# Fitting a helical minibinder to a Crp/Fnr family regulator

This site posed a mixed chemical problem. Hydrophobic side chains on the target's helices lay beside charged residues and loops with exposed backbone, so a binder had to cover the greasy patches while giving polar groups a substitute for the water they lost. The target was a Crp/Fnr family transcriptional regulator from Bacteroidota, which a 63-residue minibinder met with its second and third helices. All structures and effects on binding here are computed estimates, not measurements.

Target: MVSVLQQYFNAISLLNQDTWDTIFPLFKPTTLKAEEYFAEQNAIAKEIAFLESGCVRAFFTNAEGKEYNKQFFVGPSLIGAYTSLLQDTPNRIPQQALTDCKIWVVNYQALEQNYAKFHDLERLARKIAEYYFLEKERKELEMALQDATQRYFNFRQQFPTLEQLIPQYHIASYLGISATQLSRIRRKLTDEA

Starting binder: SKEQEEEMLKFAAENLSPEQAEFFKQILENYRKKADETGDPIFYQSFLNFFQQIKPLAPILKR

Computed backbone of the complex, before any changes:
């Protein structure tokens, strides 16, 4: 009866039934196959999605063509190119499925039009934005202040099973180290166990 | 693990309203069931990820 989407929103901030009945029809369930993109580079984003299941990476590519993973999203989570949505600018950080994903897609403008009508929806949106602000700052400080071994430890705490699901080179990229360096760190921790 | 699940339920009881805590439990039960039914590790990660996502939000959830 109650979808995971409704459960997710209400665990963060309760929505009145009238609010839910208004916004739920805006969300369209679909699948995203591994390797497919939710948000492409250079597109102006119009949609966000609830990631019910699966893993998505956000990454950028430098001038030499090397990719750097900025973030992993594992359901339940929201995904979307928020800077592009807010500023109407081309997206610089594509979002790509690393596994098959079940998502619920919504046009951002259609959702946003309801903020003035429904204070509880706007409160939910605020709490979600505050979470992502906190997460971005945590990651920024981690990269600036901690060594690779500590960052790997933090990654394992945040994503306890993800190493079993995605290639090591995506993890190394997320940690800002080479695959070789990651192998050494993992070997050292195994030897000390 | 059972110990991790007990920690998650204690967090919900201490930091969420009763209604929010019930939705939190439903999410965890949903993903646990999917993990058991499929054997797919992504559902175990989903189970744990939601807790890690909302844990730092505790002060915000009360506002």

Each candidate was made from the template, the best design up to that point. Mutated residues belong to the binder, and their contact partners to the target.

## 1. F23L/Y31R/I42L

In the starting binder, Phe23 of helix 2 lay across the target's Gln7, Asn10, Ala11 and Leu14. Tyr31 touched Val4, Glu52 and Pro76 and hydrogen-bonded to the Glu52 backbone, while Ile42 of helix 3 met Gly54 and Leu165. Per the model, the three mutations probably lowered affinity sharply. The candidate could not be placed reliably, so no contacts explained this, though losing two aromatic rings plausibly cost packing.

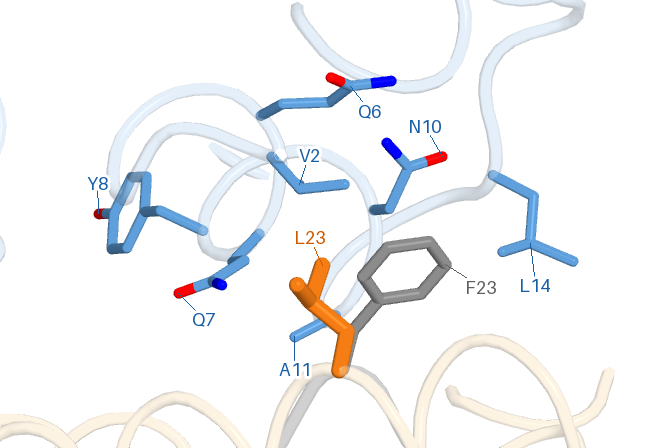
F23L, laid onto the template's pose near the target's Gln7, Asn10, Ala11 and Leu14, with the old side chain gray, the new one orange and target residues blue. These views use one predicted model apiece and draw its polar contacts as dashes; the text follows the consensus of the predictions, so the two can differ.

## 2. I42Y/N49V

Ile42 rested on Gly54 and Leu165, and Asn49, further along helix 3, hydrogen-bonded to the target's Val74 backbone. What this pair did in the prediction was lower affinity. Tyr42 added a bond to the Gly54 backbone, but Val49 could only lean on Val74 and Phe159. Leaving backbone without its polar partner may have been the cost.

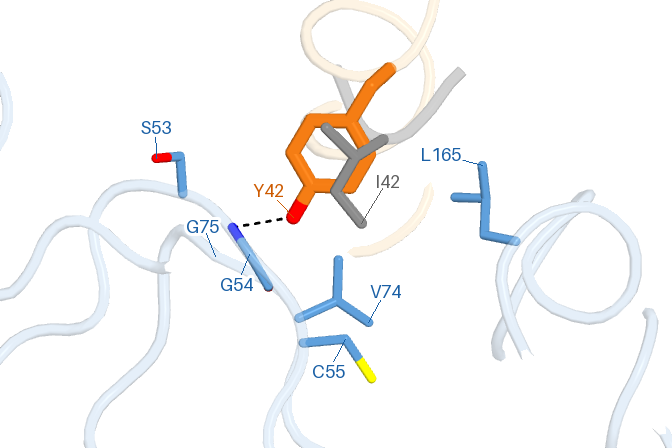
I42Y beside the target's Ser53, Gly54 and Leu165.

## 3. F23L/F43Q/N49W

Phe23 covered the target's N-terminal helix, Phe43 touched Ser53, and Asn49 bonded to Val74. Given these mutations, the candidate was expected to fall far short of the template in binding. No dependable arrangement emerged. Tryptophan may have been too bulky, but either lost phenylalanine could also have mattered.

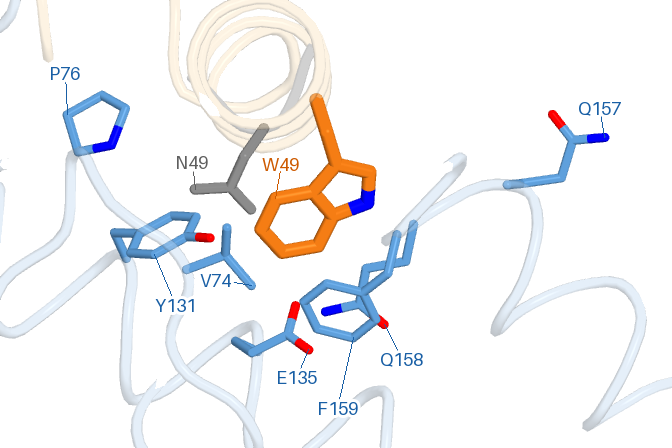
N49W among the target's Val74, Pro76, Tyr131 and Phe159.

## 4. N30D/K34R

On helix 2, Asn30 hydrogen-bonded to the target's Gln7, and Lys34 formed a salt bridge with Glu52. The modelled complex bearing N30D/K34R was likely about as tight as the template's. Arg34 kept the bridge, while Asp30 left Gln7 and only grazed Val4, suggesting that the old hydrogen bond was worth little. The template stayed.

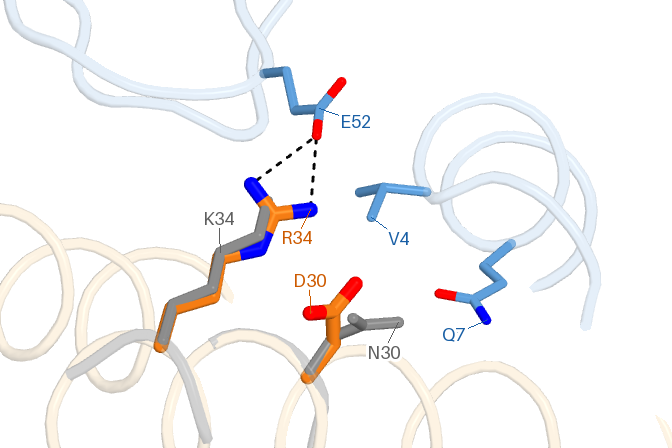
K34R and N30D with the target's Val4, Gln7 and Glu52.

## 5. I27S/Q45R

Ile27 of helix 2 sat against the target's Gln7 and Tyr8. Gln45 of helix 3 lay by Val74 and Phe159, bonding to the Thr161 side chain and the backbone of Thr161 and Leu162. The prediction classed I27S/Q45R as strongly affinity-reducing. The binding mode was unresolved, but a long, positive arginine might well have fitted that snug polar site poorly.

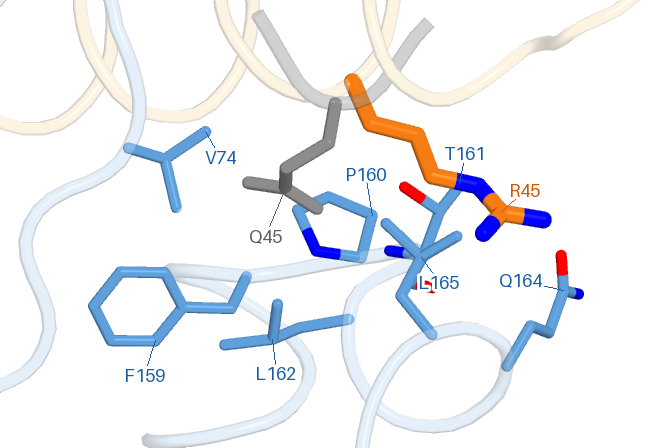
Q45R, laid onto the template's pose near the target's Phe159, Thr161 and Leu162.

## 6. N30D/L48Y/I60E

Asn30 bonded to Gln7, and on helix 3 Leu48 touched Pro160 and Ile60 touched Lys127. Following these mutations, the target was predicted to be bound less well than by the template. Asp30 kept its bond this time, and Tyr48 reached the Gln157 backbone. Glu60 paired with Arg126 but also approached the target's Glu130. That repulsion, and the loss of the binder's bonds from Gln45 to Leu162 and from Leu61 to Lys127, may have outweighed the gains.

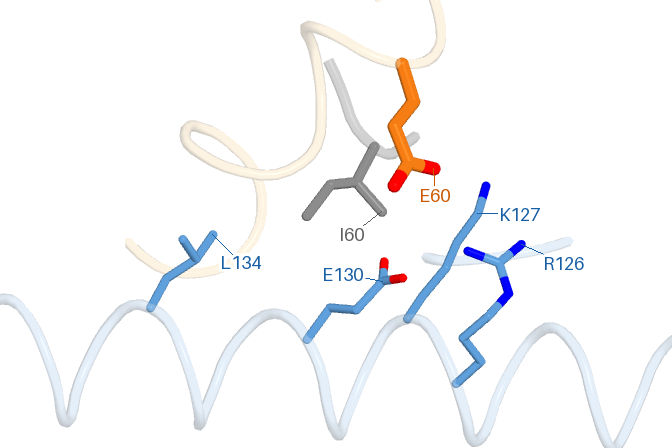
I60E among the target's Arg126, Lys127 and Glu130.

## 7. I27V/Y31W/Q45L

Ile27 met Gln7 and Tyr8, Tyr31 bonded to the Glu52 backbone, and Gln45 held the target's Thr161 loop. According to the model, this combination probably weakened binding greatly. There was no trustworthy pose to inspect. Still, leucine cannot make glutamine's hydrogen bonds and tryptophan lacks tyrosine's hydroxyl, so either could have removed an anchor.

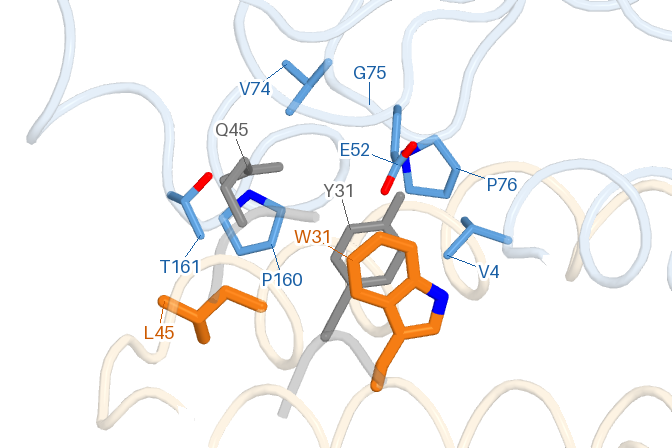
Q45L and Y31W with the target's Glu52, Val74, Pro76 and Thr161.

## 8. F23L/Y31F

Phe23 spanned Gln7, Asn10, Ala11 and Leu14, and Tyr31 combined ring packing with its backbone bond. The computed effect was a large drop in affinity. Leu23 reached only Asn10, while Phe31 kept Val4 and Pro76 but lost Glu52. The binder's Gln20 and Gln26 also lost bonds, to Ile12 and Gln7 respectively. Helix 2 seemed to have loosened, though the two mutations' shares could not be separated.

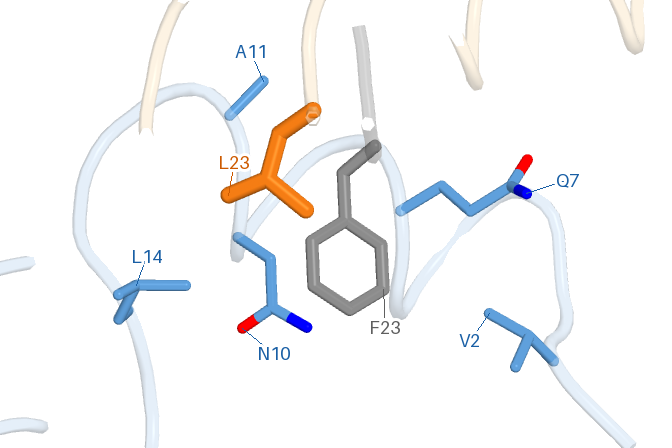
F23L facing the target's Gln7, Asn10, Ala11 and Leu14.

## 9. P41L/Q45E/P56R

Along helix 3, Pro41 touched Leu165, Gln45 held the Thr161 loop, and Pro56 had no lasting partner. With these mutations, the candidate was expected to surpass the template in binding. Leu41 stayed on Leu165, and Glu45 kept the loop bonds while also packing against Thr161 and Leu162. Arg56 formed a salt bridge with Glu135 and a hydrogen bond to Gln158, despite the target's nearby Arg138.

A carboxylate is a good acceptor for backbone NH groups, and replacing prolines may have steadied the helix, but no mutation was tested alone. All three were carried forward as the new template.

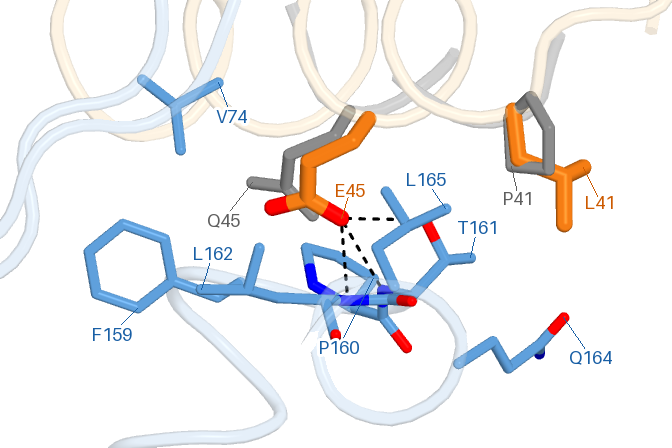
Q45E and P41L by the target's Thr161, Leu162 and Leu165.

## 10. N49I/R56S

Asn49 now bonded to the target's Gln158 backbone, and Arg56 engaged Glu135 and Gln158. The modelled complex bearing N49I/R56S was likely looser than the template's. Ile49 retained only packing against Val74 and Phe159, and Ser56 merely touched Tyr131. The lost polar links were the probable cause, and the pair was dropped.

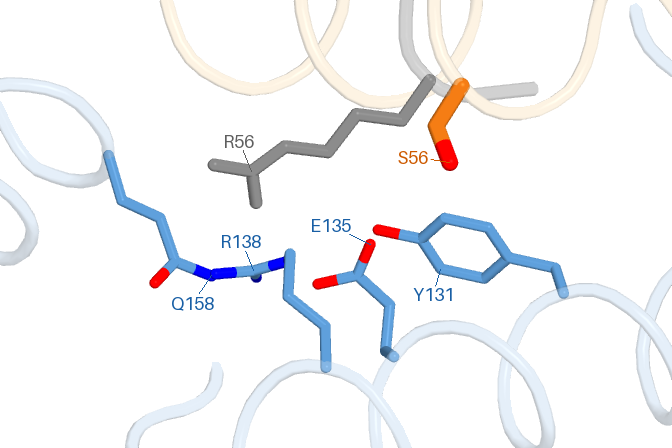
R56S near the target's Tyr131, Glu135, Arg138 and Gln158.

## 11. Q52N/L61I

Gln52 lay against Gln157 and Gln158. Leu61, at the end of helix 3, touched Ile12 and bonded through its own backbone to Lys127. This mutant was computed to be roughly affinity-neutral. Ile61 preserved both contacts and Asn52 bonded to the backbone of Gln157 and Gln158, perhaps only replacing bonds to water. Neither mutation was kept.

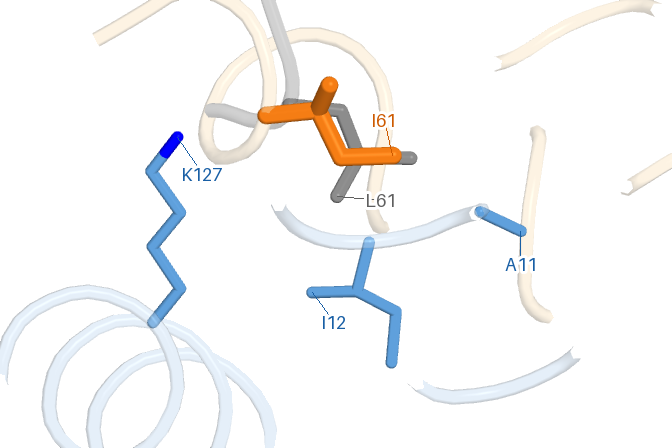
L61I beside the target's Ala11, Ile12 and Lys127.

## 12. E19K/N30V

On helix 2 of this template, Glu19 touched Leu14 and Asn30 touched Val4. After E19K/N30V, the target was predicted to be bound about as well as before. Both replacements kept the same partners, suggesting that neither the charge at 19 nor the amide at 30 mattered much. The template was unchanged.

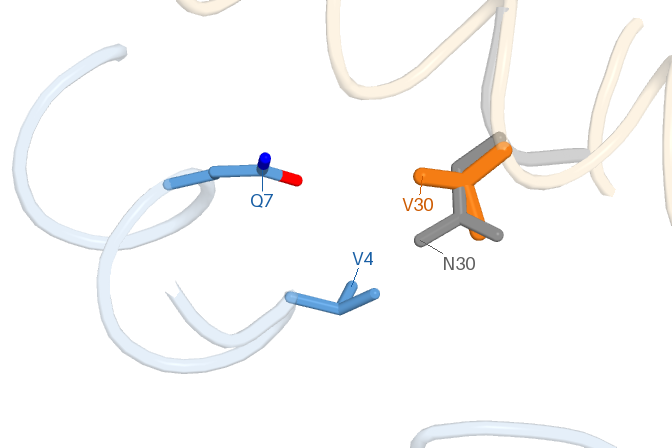
N30V near the target's Val4 and Gln7.

## 13. K34V/L57K

Lys34 paired with the target's Glu52, and Leu57 of helix 3 rested on Tyr131. By the model's estimate, K34V/L57K probably cut affinity severely. Val34 made no persistent contact, while Lys57 remained against Tyr131. Either the lost salt bridge or the cost of bringing a charge into a hydrophobic patch could have been responsible.

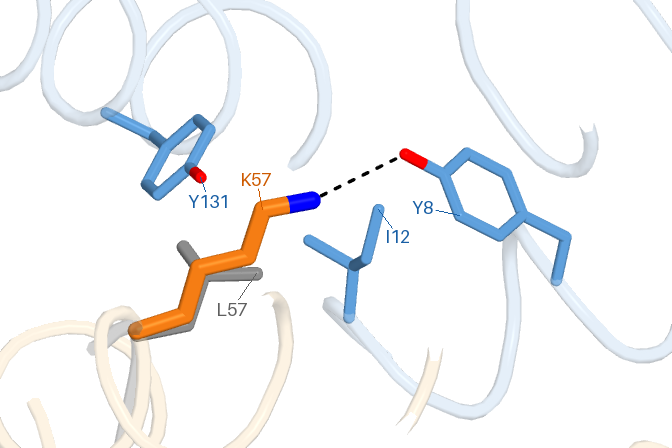
L57K among the target's Tyr8, Ile12 and Tyr131.

## 14. I27G/N30Y

Ile27 lay against the target's Gln7 and Tyr8, and Asn30, a turn away, touched Val4. What these mutations did was raise predicted affinity, and the candidate became the template. Gly27 bonded to Gln7 through its backbone, and Tyr30 covered Val4 and Glu52 while hydrogen-bonding to the latter. The binder's Asn49 switched from Gln158 to the backbone of Val74 and Pro76.

Glycine usually costs helix stability, but here it may have let the helix settle as the tyrosine added contact. Since Ile27 proved dispensable in this setting, suspicion in candidates 5 and 7 fell more on their other mutations.

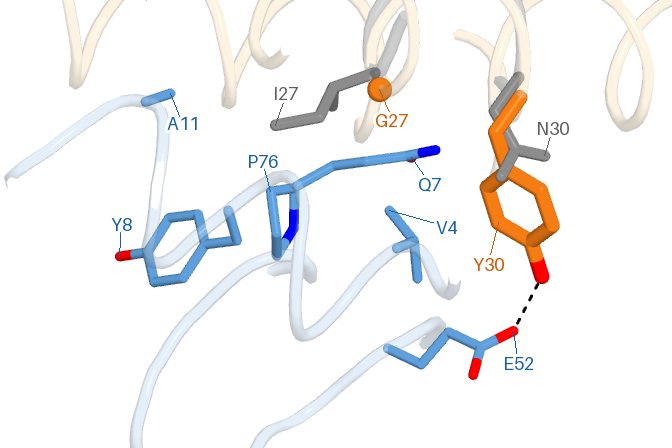
N30Y and I27G with the target's Val4, Gln7, Tyr8 and Glu52.

## 15. I54F/L57M

On helix 3, Ile54 touched Ala11, and Leu57 met Ile12 and Tyr131. Given I54F/L57M, the candidate was expected to roughly equal the template in binding, and it was not adopted. Phe54 spread over Tyr8, Ala11 and Ile12, and Met57 kept leucine's partners. The binder's Phe50 lost Ala11, however, so packing may simply have been redistributed.

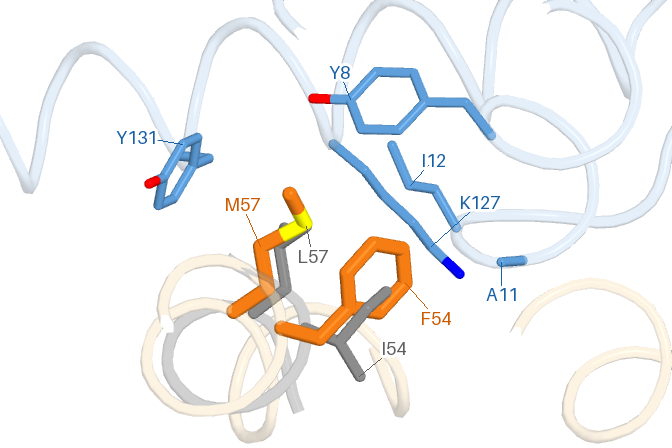
L57M and I54F by the target's Tyr8, Ala11, Ile12 and Tyr131.

## 16. L57M/I60L

Leu57 met Ile12 and Tyr131, while Ile60 touched Leu134 and bonded through its backbone to Lys127. The predicted complex was likely about as tight as that of the template, which was retained. Met57 again kept its partners, and Leu60 exchanged the backbone bond for wider packing across Glu130, Tyr131 and Leu134. This patch apparently tolerated different hydrophobic shapes.

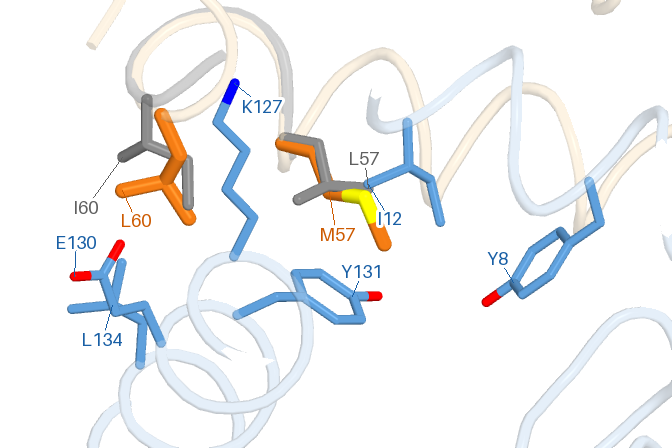
I60L and L57M near the target's Ile12, Glu130, Tyr131 and Leu134.

## The resulting design

The best design was candidate 14, carrying I27G/N30Y/P41L/Q45E/P56R. It was predicted to bind far better than the starting binder.

Final binder: SKEQEEEMLKFAAENLSPEQAEFFKQGLEYYRKKADETGDLIFYESFLNFFQQIKRLAPILKR

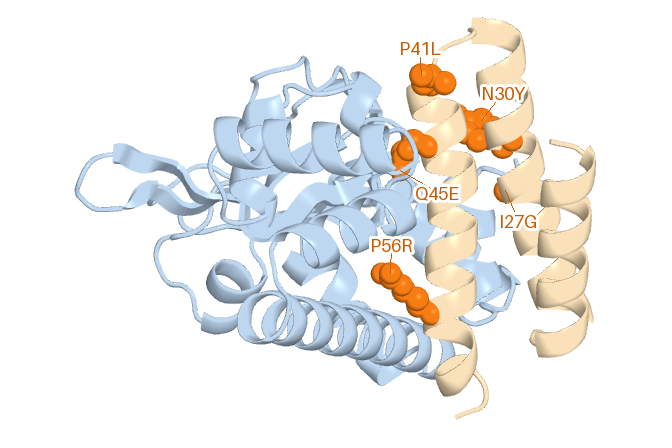
The final complex, with the target pale blue, the binder pale orange and side chains that differ from the start as orange spheres.

## What this target wants from a binder

The predictions favored polar side chains facing the target's exposed backbone: the binder's Glu45 at Thr161 and Leu162, Asn49 along Val74 to Pro76, and Tyr31 at Glu52. They also favored an aromatic Phe23 on the target's N-terminal helix, and hydrophobic residues at binder positions 54, 57, 60 and 61, where exact shape mattered little. The binder's Gln20, Ser46, Phe50 and Gln53 were part of the interface too, but were never varied.

The predicted gains came in groups. Leu41 and Glu45 arrived with an Arg56 that reached the target's Glu135, and a tiny residue at 27 arrived with tyrosine at 30. Since mutations always came together, the cautions are also inferences. The predictions disfavored candidates that shrank Phe23, replaced Tyr31, put arginine or leucine at 45, made 49 hydrophobic, combined loss of Lys34 with a charge at 57, or set an acid at 60 beside the target's Glu130.